Substitutions in an antibody Fv modelled against a LysR family regulator

The surface covered by the binder centred on two short strands joined by a turn, together with the loop leading into them and parts of the neighbouring helices. It offered exposed backbone, small hydrophobic side chains and both kinds of charge. The target was a LysR family transcriptional regulator from Actinomycetes, possibly a single domain of it, and the binder was an antibody Fv with a heavy chain (HC) and a light chain (LC). All structures and changes in binding were computed, and none was measured.

Target sequence: MDLNLLKGLDALLEHRSVQDAAAQLGLTQPAVSRILARLRTATGDAILVRAGREMVPTGRALELRDEVRDLVARAESVLAPRRRPRSCDVVARVHRPLPRRVPVGGRADPRTDGG

Starting design: VH: QVQLQQSGSEMARPGASVKLPCKASGDTNDYYGFHWVKQRHGHGPEWIGNIFLYKGMTNYAEKFKNKVTLTVDRSSRTVYMHLSRLTSEDSAVYYCTRDPEDDDSFYWGQGTSLTVSS VL: DILMTQTPLSLPVSLGDQASISCRSSQNLLGYSGNNDLEWYLQRPGQSPKLLIYKASNRASGVPDRFSGSGSGTDFTLKISRVEAEDLGIYYCFQARYGLWTFGGGTKLEIK

Predicted complex (target, then binder):
């Protein structure tokens, strides 16, 4: 799985524009178009179709949207310079198990302790 | 080269339904949308909605959701706009358009003039 | 909904005059790429709208250089440097962001 495909999908769903997605990603428009072609192959779905000057997501693309955004956000937080905040119980902190589920309620950022 | 053929004029009685065709020739791409635009005499154009050959996906302007149904016949590459419960307010020219492949002009049909009268 | 407001509604001119038409959008049309997703159309009687300007300032193919578009964000202007008889008709600004099309109310360019 290429993380750039997920970043590309997230940007395309946010902007509904190859041009704007390319600008956000620092890529050329042909490169973003190739990402969309790869997404279509990988999912077996059109993902986005052209409506006038912008792209319109399919039902499948909308189903994926929140999960893709969360995955991209988590991937980017792994590379961030911040340390993981101290939080509630972790039985084997030395083992560094999978990141905790967001233990606080609401729509907290996974990096905030609430989550 | 995409060309769109619409019927020239249609007449209907109030309360009836009508089905307006837009036939595309030269079109080979299912991922590009067909849009419908209403223009009453003396008024600006109003976007009705769009449809794709891809799975018959549709989007509608809120104003038209309960008036219009868009359908497509993939084999004949013909898009249909169904108007229901016709009133005199539905009398207008209806254009179909098809998205271009690049940042260029939309393809426009010649328009269908619908007259709803007793 | 996105509202598109044009001024003036009617613009009487003499041939050879300069004409200027304004369009205001209720929403920012500047995309992340720095392009403004604003178009200008001319509709002559009995015809479908014809594209003049796309991305606020780019002339469509075959459009004479006497037409120019400018503006950014929410405020846009179409200028015609020397009006000719073929330029008469109704001008519409147009946006198609987010899969929703909106036309302005129109500006009729007509002879004094």
């Amino acid at each position: 799985m290429d993380l750039n495909l997920l970043k590309g999908l997230d940007a395309l769903l946010e902007h509904r524009s190859v041009q704007d997605a390319a600008a956000q990603l620092g890529l050329t428009q042909p490169a973003v178009s190739r990402i969309l072609a790869r997404l279509r192959t990988a999912t077996g779905d059109a993902i986005l179709v052209r409506a006038g000057r912008e792209m319109v997501p399919t039902g499948r693309a909308l189903e994926l949207r929140d999960e893709v955004r969360d995955l991209v956000a988590r991937a980017e937080s792994v590379l961030a310079p911040r340390r993981r905040p101290r939080s509630c119980d972790v039985v084997a902190r030395v083992h560094r198990p999978l990141p905790r589920r967001v233990p606080v309620g609401g729509r907290a950022d996974p990096r905030t302790d609430g989550g | 080269q995409v060309q769109l053929q619409q019927s020239g004029s249609e007449m209907a009685r109030p309360g009836a339904s009508v089905k307006l065709p837009c036939k595309a020739s030269g079109d080979t791409n299912d991922y590009y949308g067909f849009h419908w635009v209403k223009q009453r005499h003396g008024h600006g154009p109003e976007w009705i909605g769009n449809i794709f050959l891809y799975k018959g996906m549709t989007n509608y302007a809120e104003k038209f959701k309960n008036k219009v149904t868009l359908t497509v016949d993939r084999s004949s590459r013909t898009v249909y706009m169904h108007l229901s419960r016709l009133t005199s307010e539905d009398s207008a020219v209806y254009y179909c358009t098809r998205d271009p492949e690049d940042d260029d002009s939309f393809y426009w049909g010649q328009g269908t003039s619908l007259t709803v009268s007793s | 909904d996105i509202l598109m407001t044009q001024t003036p509604l009617s613009l009487p001119v003499s041939l050879g005059d300069q004409a200027s038409i304004s369009c205001r959008s209720s929403q920012n049309l500047l995309g992340y790429s720095g392009n403004n997703d604003l178009e200008w159309y001319l509709q002559r009687p009995g015809q479908s709208p014809k594209l003049l300007i796309y991305k606020a300032s780019n002339r469509a193919s075959g459009v004479p250089d006497r037409f120019s578009g400018s503006g950014s964000g929410t405020d846009f202007t179409l200028k015609i440097s020397r009006v000719e008889a073929e330029d008469l008709g109704i001008y519409y600004c147009f946006q198609a962001r987010y899969g929703l099309w909106t036309f302005g109310g129109g500006t009729k360019l007509e002879i004094k």

Residues were numbered sequentially along each chain, and those without an HC or LC label belong to the target. In the starting model, the HC ran from Arg40 along the Asp45 loop to the turn at Gly52 and Arg53. The LC touched the region from His15 to Gln24 and also reached the turn, where LC Glu39 formed a salt bridge with Arg53. Each trial was built on, and compared with, the best design so far, called the reference.

Trial 1 introduced LC N35H + R97H. LC Asn35, in CDR-L1, had rested against Gln19 and hydrogen-bonded to it, and LC Arg97, in CDR-L3, had formed a salt bridge with Asp20. The pair was a predicted winner for binding and became the reference. LC His35 only grazed Glu54, and LC His97 made no lasting contact. The binder shifted, so that HC Tyr54 gained hydrogen bonds to the backbone of Gly44 and Asp45, while HC His35 lost Ala51 and Gly52. Releasing the two LC contacts may have allowed a better fit elsewhere, although neither substitution could be credited alone.

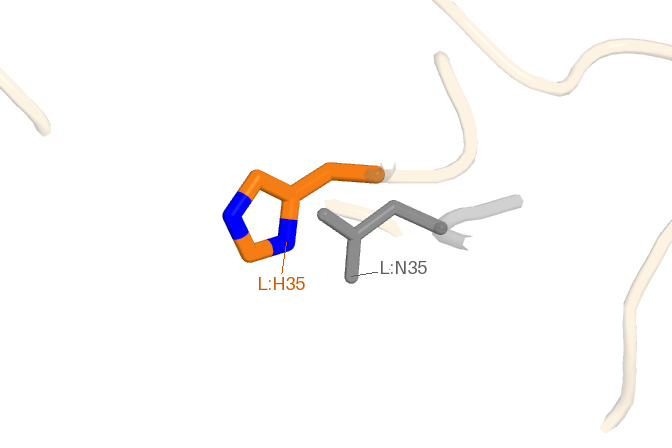
LC N35H, with the old binder overlaid on the new pose and no target residue near enough to draw; in the close-ups, old side chains are gray, new ones orange and target residues blue. Each close-up shows one of several predicted models, with close polar atoms joined by dashes; the text goes by what most predictions agree on, which may be fewer bonds.

Trial 2 made HC Y32T in CDR-H1, where the tyrosine had lain against Arg50. The variant was predicted to bind far less tightly than the reference and was discarded. It could not be placed on the target with confidence. An aromatic ring offers arginine a broad, uncharged face, which the short, branched threonine probably could not supply.

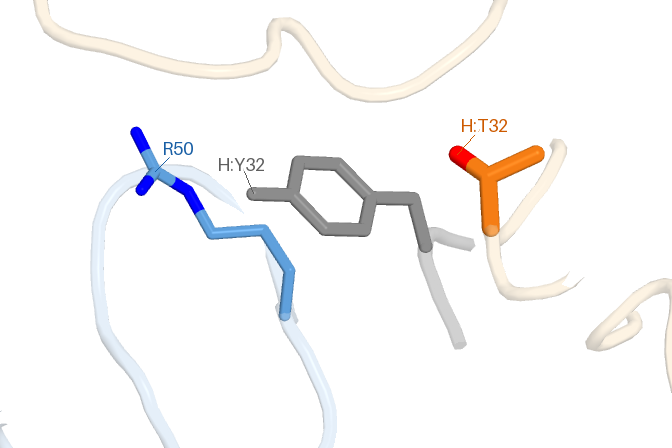
HC Y32T beside Arg50, with the variant overlaid on the earlier design's pose.

Trial 3 combined HC Y54F + D99H. HC Tyr54, in CDR-H2, had covered Asp45 and Ala46 and hydrogen-bonded to the backbone of Gly44 and Asp45. HC Asp99, in CDR-H3, had touched Gly52 and bonded to its backbone. The predicted strength of binding persisted at about the same level, and the reference stood. HC Phe54 kept the packing without the hydrogen bonds, and HC His99 lay against Arg50. As the pose shifted, LC Trp101 gained a hydrogen bond to the backbone of Ala51 and LC Ser33 lost its bonds to Glu54, so gains and losses may have cancelled.

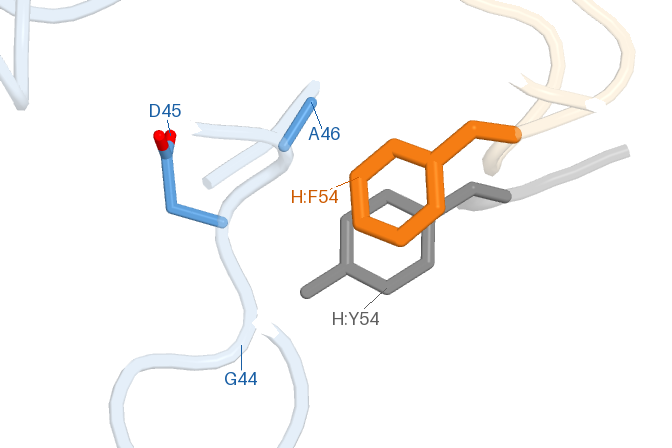
HC Y54F with Gly44, Asp45 and Ala46.

Trial 4 paired HC E101W + LC W101M. HC Glu101, in CDR-H3, had only brushed Arg50, and LC Trp101, in CDR-L3, had no persistent target contact. After these substitutions, the binder was expected to hold the target far more loosely, and they were dropped. No reliable pose emerged, and the sparse original contacts did not explain the loss. Tryptophan may have crowded the HC loop, or methionine may have withdrawn aromatic support within the Fv.

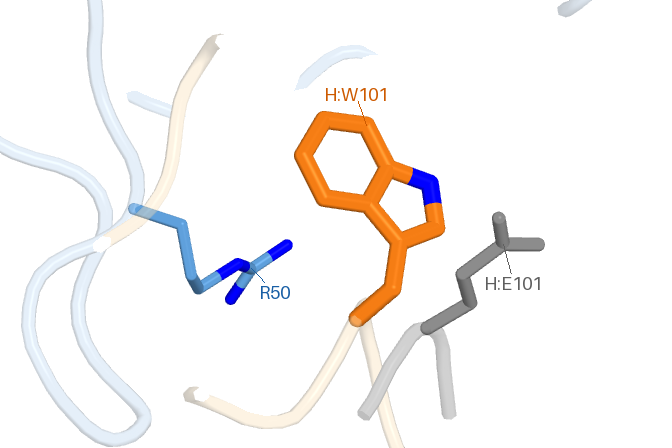
HC E101W near Arg50.

Trial 5 introduced LC D37N + W101F. LC Asp37, in CDR-L1, had sat close to the likewise negative Glu54, while LC Trp101 still lacked a steady partner on the target. The pair was of interest because it improved predicted binding, and it became the reference. LC Asn37 touched Glu54 and hydrogen-bonded to it, and LC Phe101 settled against Gly52. The pose moved, bringing HC Asp99 against Arg50 and Ala51. Exchanging a carboxylate for an amide plausibly turned repulsion into attraction, and the smaller ring may have suited the turn, but the two contributions were not separated.

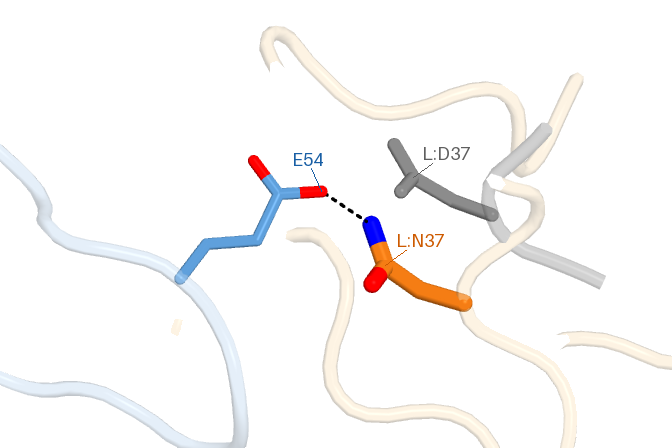
LC D37N beside Glu54.

Trial 6 combined HC Y32R + Y54S, replacing the ring against Arg50 and the ring that covered Asp45 and Ala46 and bonded to the loop backbone. The modelled interface was likely far worse than that of the reference, which was kept. HC Arg32 still touched Arg50 but set two positive charges side by side, and HC Ser54 scarcely reached Ala46. Repulsion, lost packing or both could have been responsible, and new contacts from HC Phe52, Lys55 and Met57 evidently did not compensate.

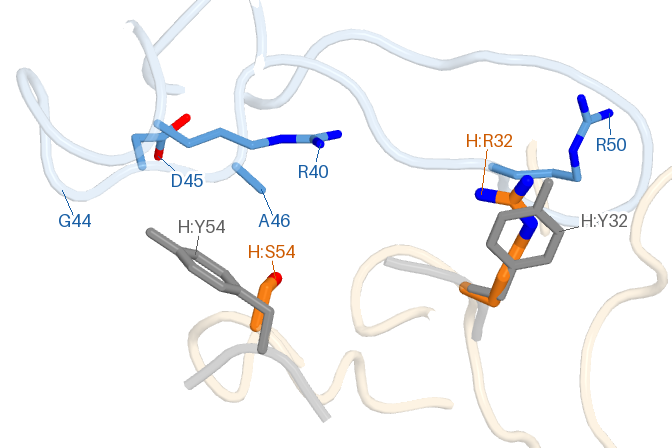
HC Y32R + Y54S with Arg40, Gly44, Asp45, Ala46 and Arg50.

Trial 7 made HC D99R + LC G99A. HC Asp99 had touched Arg50 and Ala51 and hydrogen-bonded to the Gly52 backbone, whereas LC Gly99, in CDR-L3, had merely skimmed Ala51. The pair was a heavy loser in predicted binding and was set aside. The variant found no convincing pose. Since histidine had been tolerated at HC position 99 in trial 3, a long cation near Arg50 and Arg53 seemed a likelier problem than the loss of aspartate itself. The added LC methyl group could also have crowded the turn.

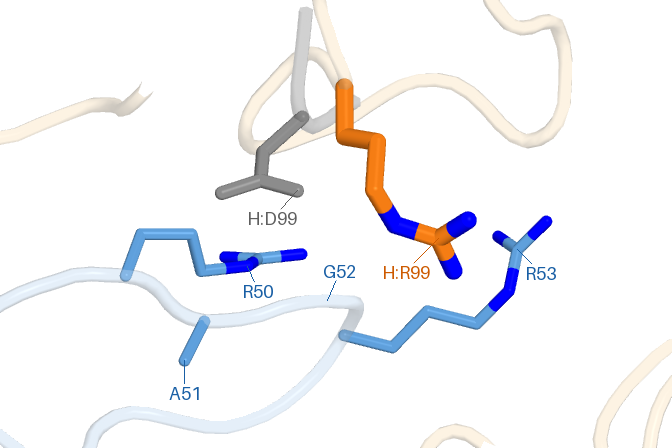
HC D99R with Arg50, Ala51, Gly52 and Arg53, the variant overlaid on the earlier design's pose.

Trial 8 paired HC Y31D + Y54W. HC Tyr31, in CDR-H1, had packed against Arg40 and Ala46 and shared a backbone hydrogen bond with Arg50, while HC Tyr54 had held the Asp45 loop. This variant was computed to bind much less tightly and was not retained. HC Asp31 formed a salt bridge with Arg40 but lost the tyrosine's other contacts. HC Trp54 spread across Arg40, Gly44, Asp45 and Ala46 without hydrogen bonds, and HC Pro100 lost its backbone bond to Arg50. A salt bridge was perhaps a poor exchange for aromatic packing, although the bulky tryptophan may have shared the blame.

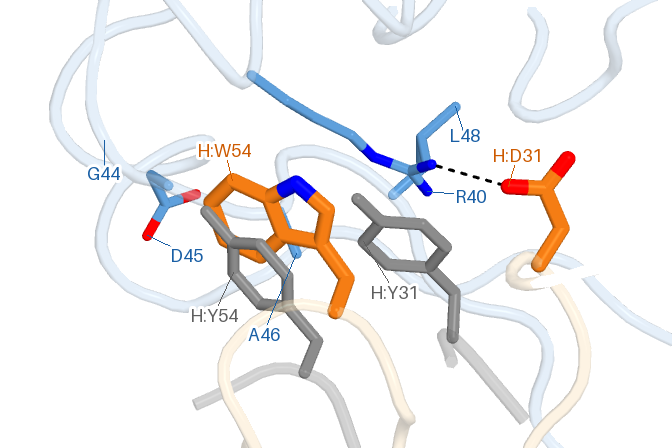
HC Y31D + Y54W with Arg40, Gly44, Asp45, Ala46 and Leu48.

Trial 9 introduced HC Y31I + LC Y54P. It replaced the ring against Arg40 and Ala46, along with an LC framework tyrosine that had leaned on Arg53. The predicted strength of binding shrank sharply, leaving the reference in place. No trustworthy pose was obtained. Each substitution removed an aromatic partner of a target arginine, and proline may additionally have distorted the framework backbone.

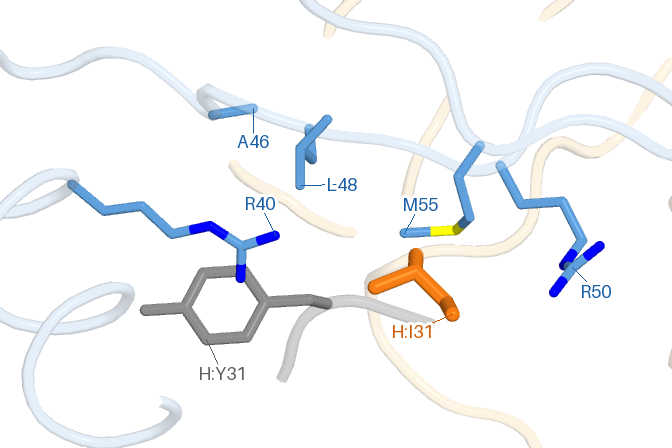
HC Y31I with Arg40, Ala46, Leu48, Arg50 and Met55.

Trial 10 made HC Y54F alone, removing the hydroxyl from the tyrosine that covered Asp45 and Ala46 and bonded to the Gly44 and Asp45 backbone. Afterwards, the modelled binder held the target about as tightly as the reference, which was retained. HC Phe54 preserved the packing and lost both hydrogen bonds, while HC Met57 left Ala46 and HC Pro100 lost its bond to Arg50. The ring therefore appeared to matter more than the hydroxyl, perhaps because water could satisfy the loop backbone equally well.

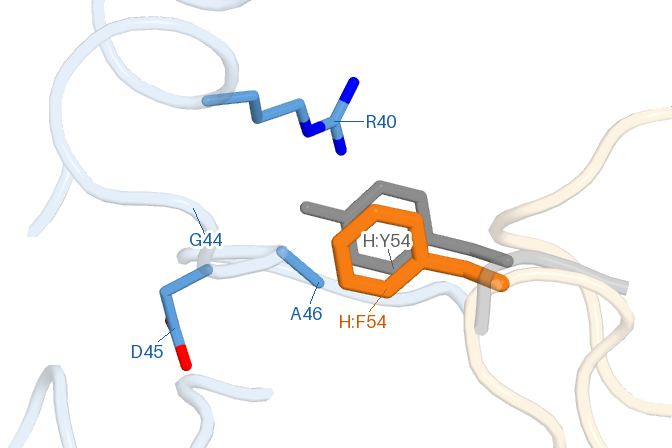
HC Y54F with Arg40, Gly44, Asp45 and Ala46.

Trial 11 made HC D103G in CDR-H3, where the aspartate had had only marginal contact with Arg53. The substitution was notable for leaving predicted binding essentially unmoved, and it was not carried forward. HC Gly103 was similarly peripheral, while HC Phe106 gained contact with Arg53 and HC Met57 lost Ala46. The carboxylate had formed no salt bridge, so its removal probably cost little.

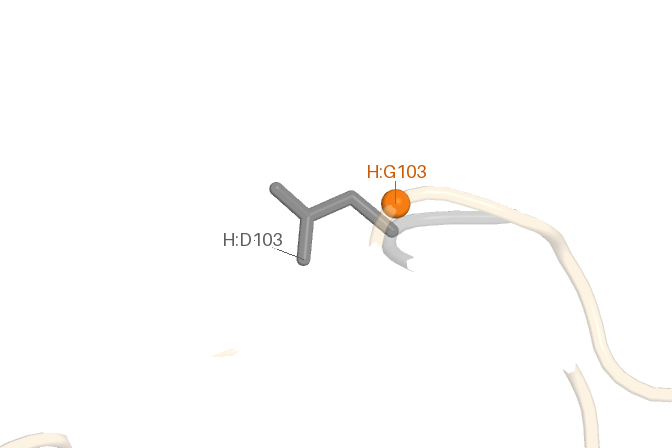
HC D103G, with the old binder overlaid on the new pose and no target residue near enough to draw.

Trial 12 made HC Y31R alone, at the tyrosine that touched Arg40 and Ala46 and bonded through its backbone to Arg50. The computed interface was likely much poorer than that of the reference, and the substitution was rejected. The binding pose became uncertain. Here the loss could be assigned to HC position 31, where arginine removed the ring and presumably brought an unwelcome positive charge towards Arg40.

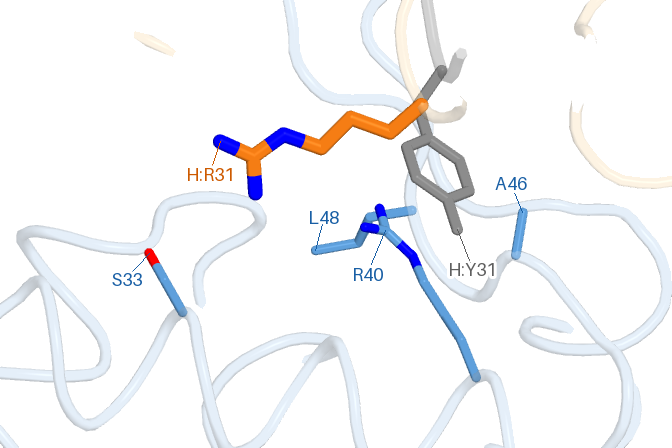
HC Y31R with the target's Ser33, Arg40, Ala46 and Leu48.

Trial 13 combined HC Y31I + E101K, replacing the tyrosine against Arg40 and Ala46 and the glutamate at the fringe of Arg50. The pair was judged a loser for predicted binding by a wide margin, and the reference stood. HC Ile31 kept the backbone bond to Arg50 but touched Met55 instead of Arg40 and Ala46, and HC Lys101 found no stable partner. Charge reversal near Arg50 may have contributed, but the loss of the ring at HC position 31 was common to this trial and trials 8, 9 and 12.

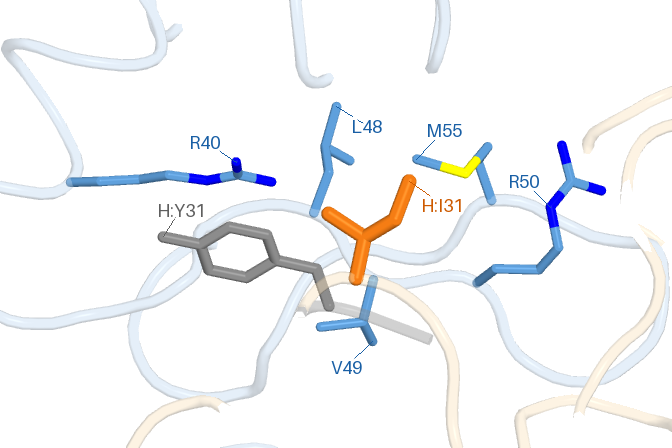
HC Y31I with Arg40, Leu48, Val49, Arg50 and Met55, the old binder overlaid on the new pose.

Trial 14 made LC Y98N in CDR-L3, where the tyrosine had no sustained contact with the target. The variant was predicted to bind more tightly and became the reference. LC Asn98 only grazed Arg16 and Val56, which hardly explained the gain. Elsewhere, HC Pro100 came against Gly52 and LC Lys55 against Arg53, so removing an idle, bulky ring may have let the Fv close around the turn.

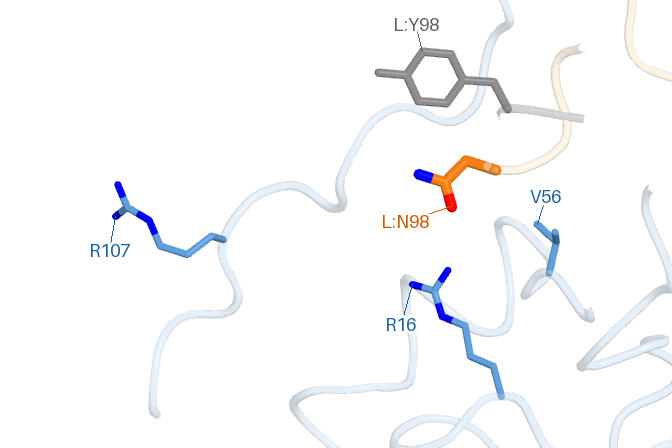
LC Y98N with Arg16, Val56 and Arg107.

Trial 15 made HC F52H in CDR-H2, where the phenylalanine had rested on Val49. The expected strength of binding stayed about level, and the reference was kept. HC His52 maintained that contact and added a hydrogen bond to the Arg50 backbone, while HC Asp99 gained packing against Gly52. The new bond may only have repaid the cost of burying a more polar ring.

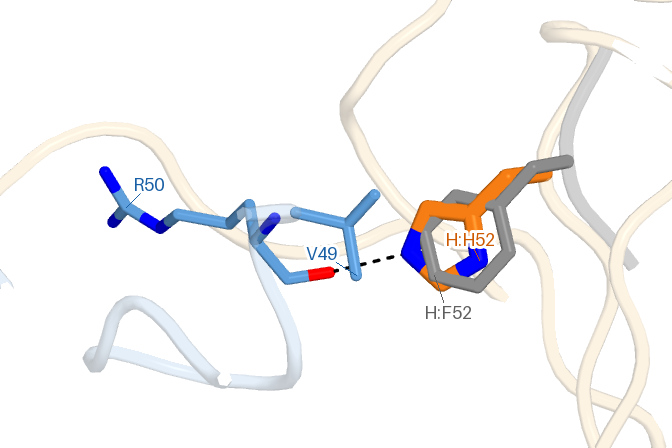
HC F52H with Val49 and Arg50.

The best design overall was that of trial 14, carrying LC N35H + D37N + R97H + Y98N + W101F and an unchanged HC. It was predicted to bind far better than the starting design, although confidence in its modelled interface was only moderate.

Final design: VH: QVQLQQSGSEMARPGASVKLPCKASGDTNDYYGFHWVKQRHGHGPEWIGNIFLYKGMTNYAEKFKNKVTLTVDRSSRTVYMHLSRLTSEDSAVYYCTRDPEDDDSFYWGQGTSLTVSS VL: DILMTQTPLSLPVSLGDQASISCRSSQNLLGYSGHNNLEWYLQRPGQSPKLLIYKASNRASGVPDRFSGSGSGTDFTLKISRVEAEDLGIYYCFQAHNGLFTFGGGTKLEIK

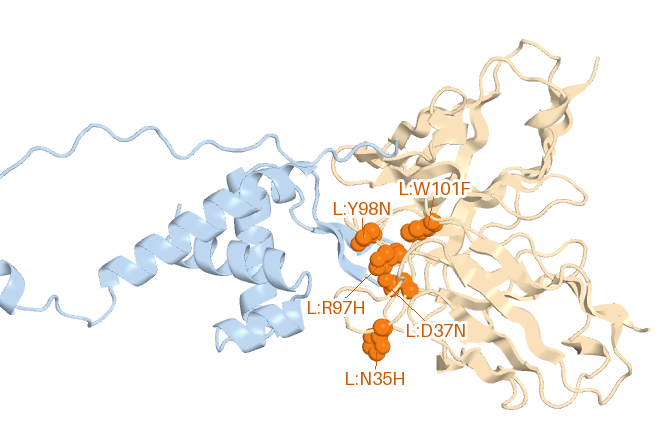
The whole final complex, with the target in pale blue, the binder in pale orange and the side chains that differ from the start as orange spheres.

Taken together, the predictions favored aromatic side chains along the target's Arg40 to Arg50 stretch: HC Tyr31 against Arg40 and Ala46, and HC Tyr32 against Arg50. Tyrosine or phenylalanine served at HC position 54, over the Asp45 loop, and phenylalanine or histidine at HC position 52, beside Val49. The turn was held by hydrogen bonds from HC Asp99, Pro100 and Asp104, by packing from HC Phe106, LC Tyr54 and LC Phe101, and by the salt bridge from LC Glu39 to Arg53, although most of these were never tested singly. On the LC, the favored design placed neutral hydrogen-bonding groups, Ser33 and Asn37, against the target's Glu54, and had smaller residues at three CDR-L3 positions. The predictions argued against giving up the CDR-H1 rings and, mostly on the evidence of paired substitutions, against positive charge near Arg40, Arg50 or Arg53, an acid beside Glu54 and proline at LC position 54.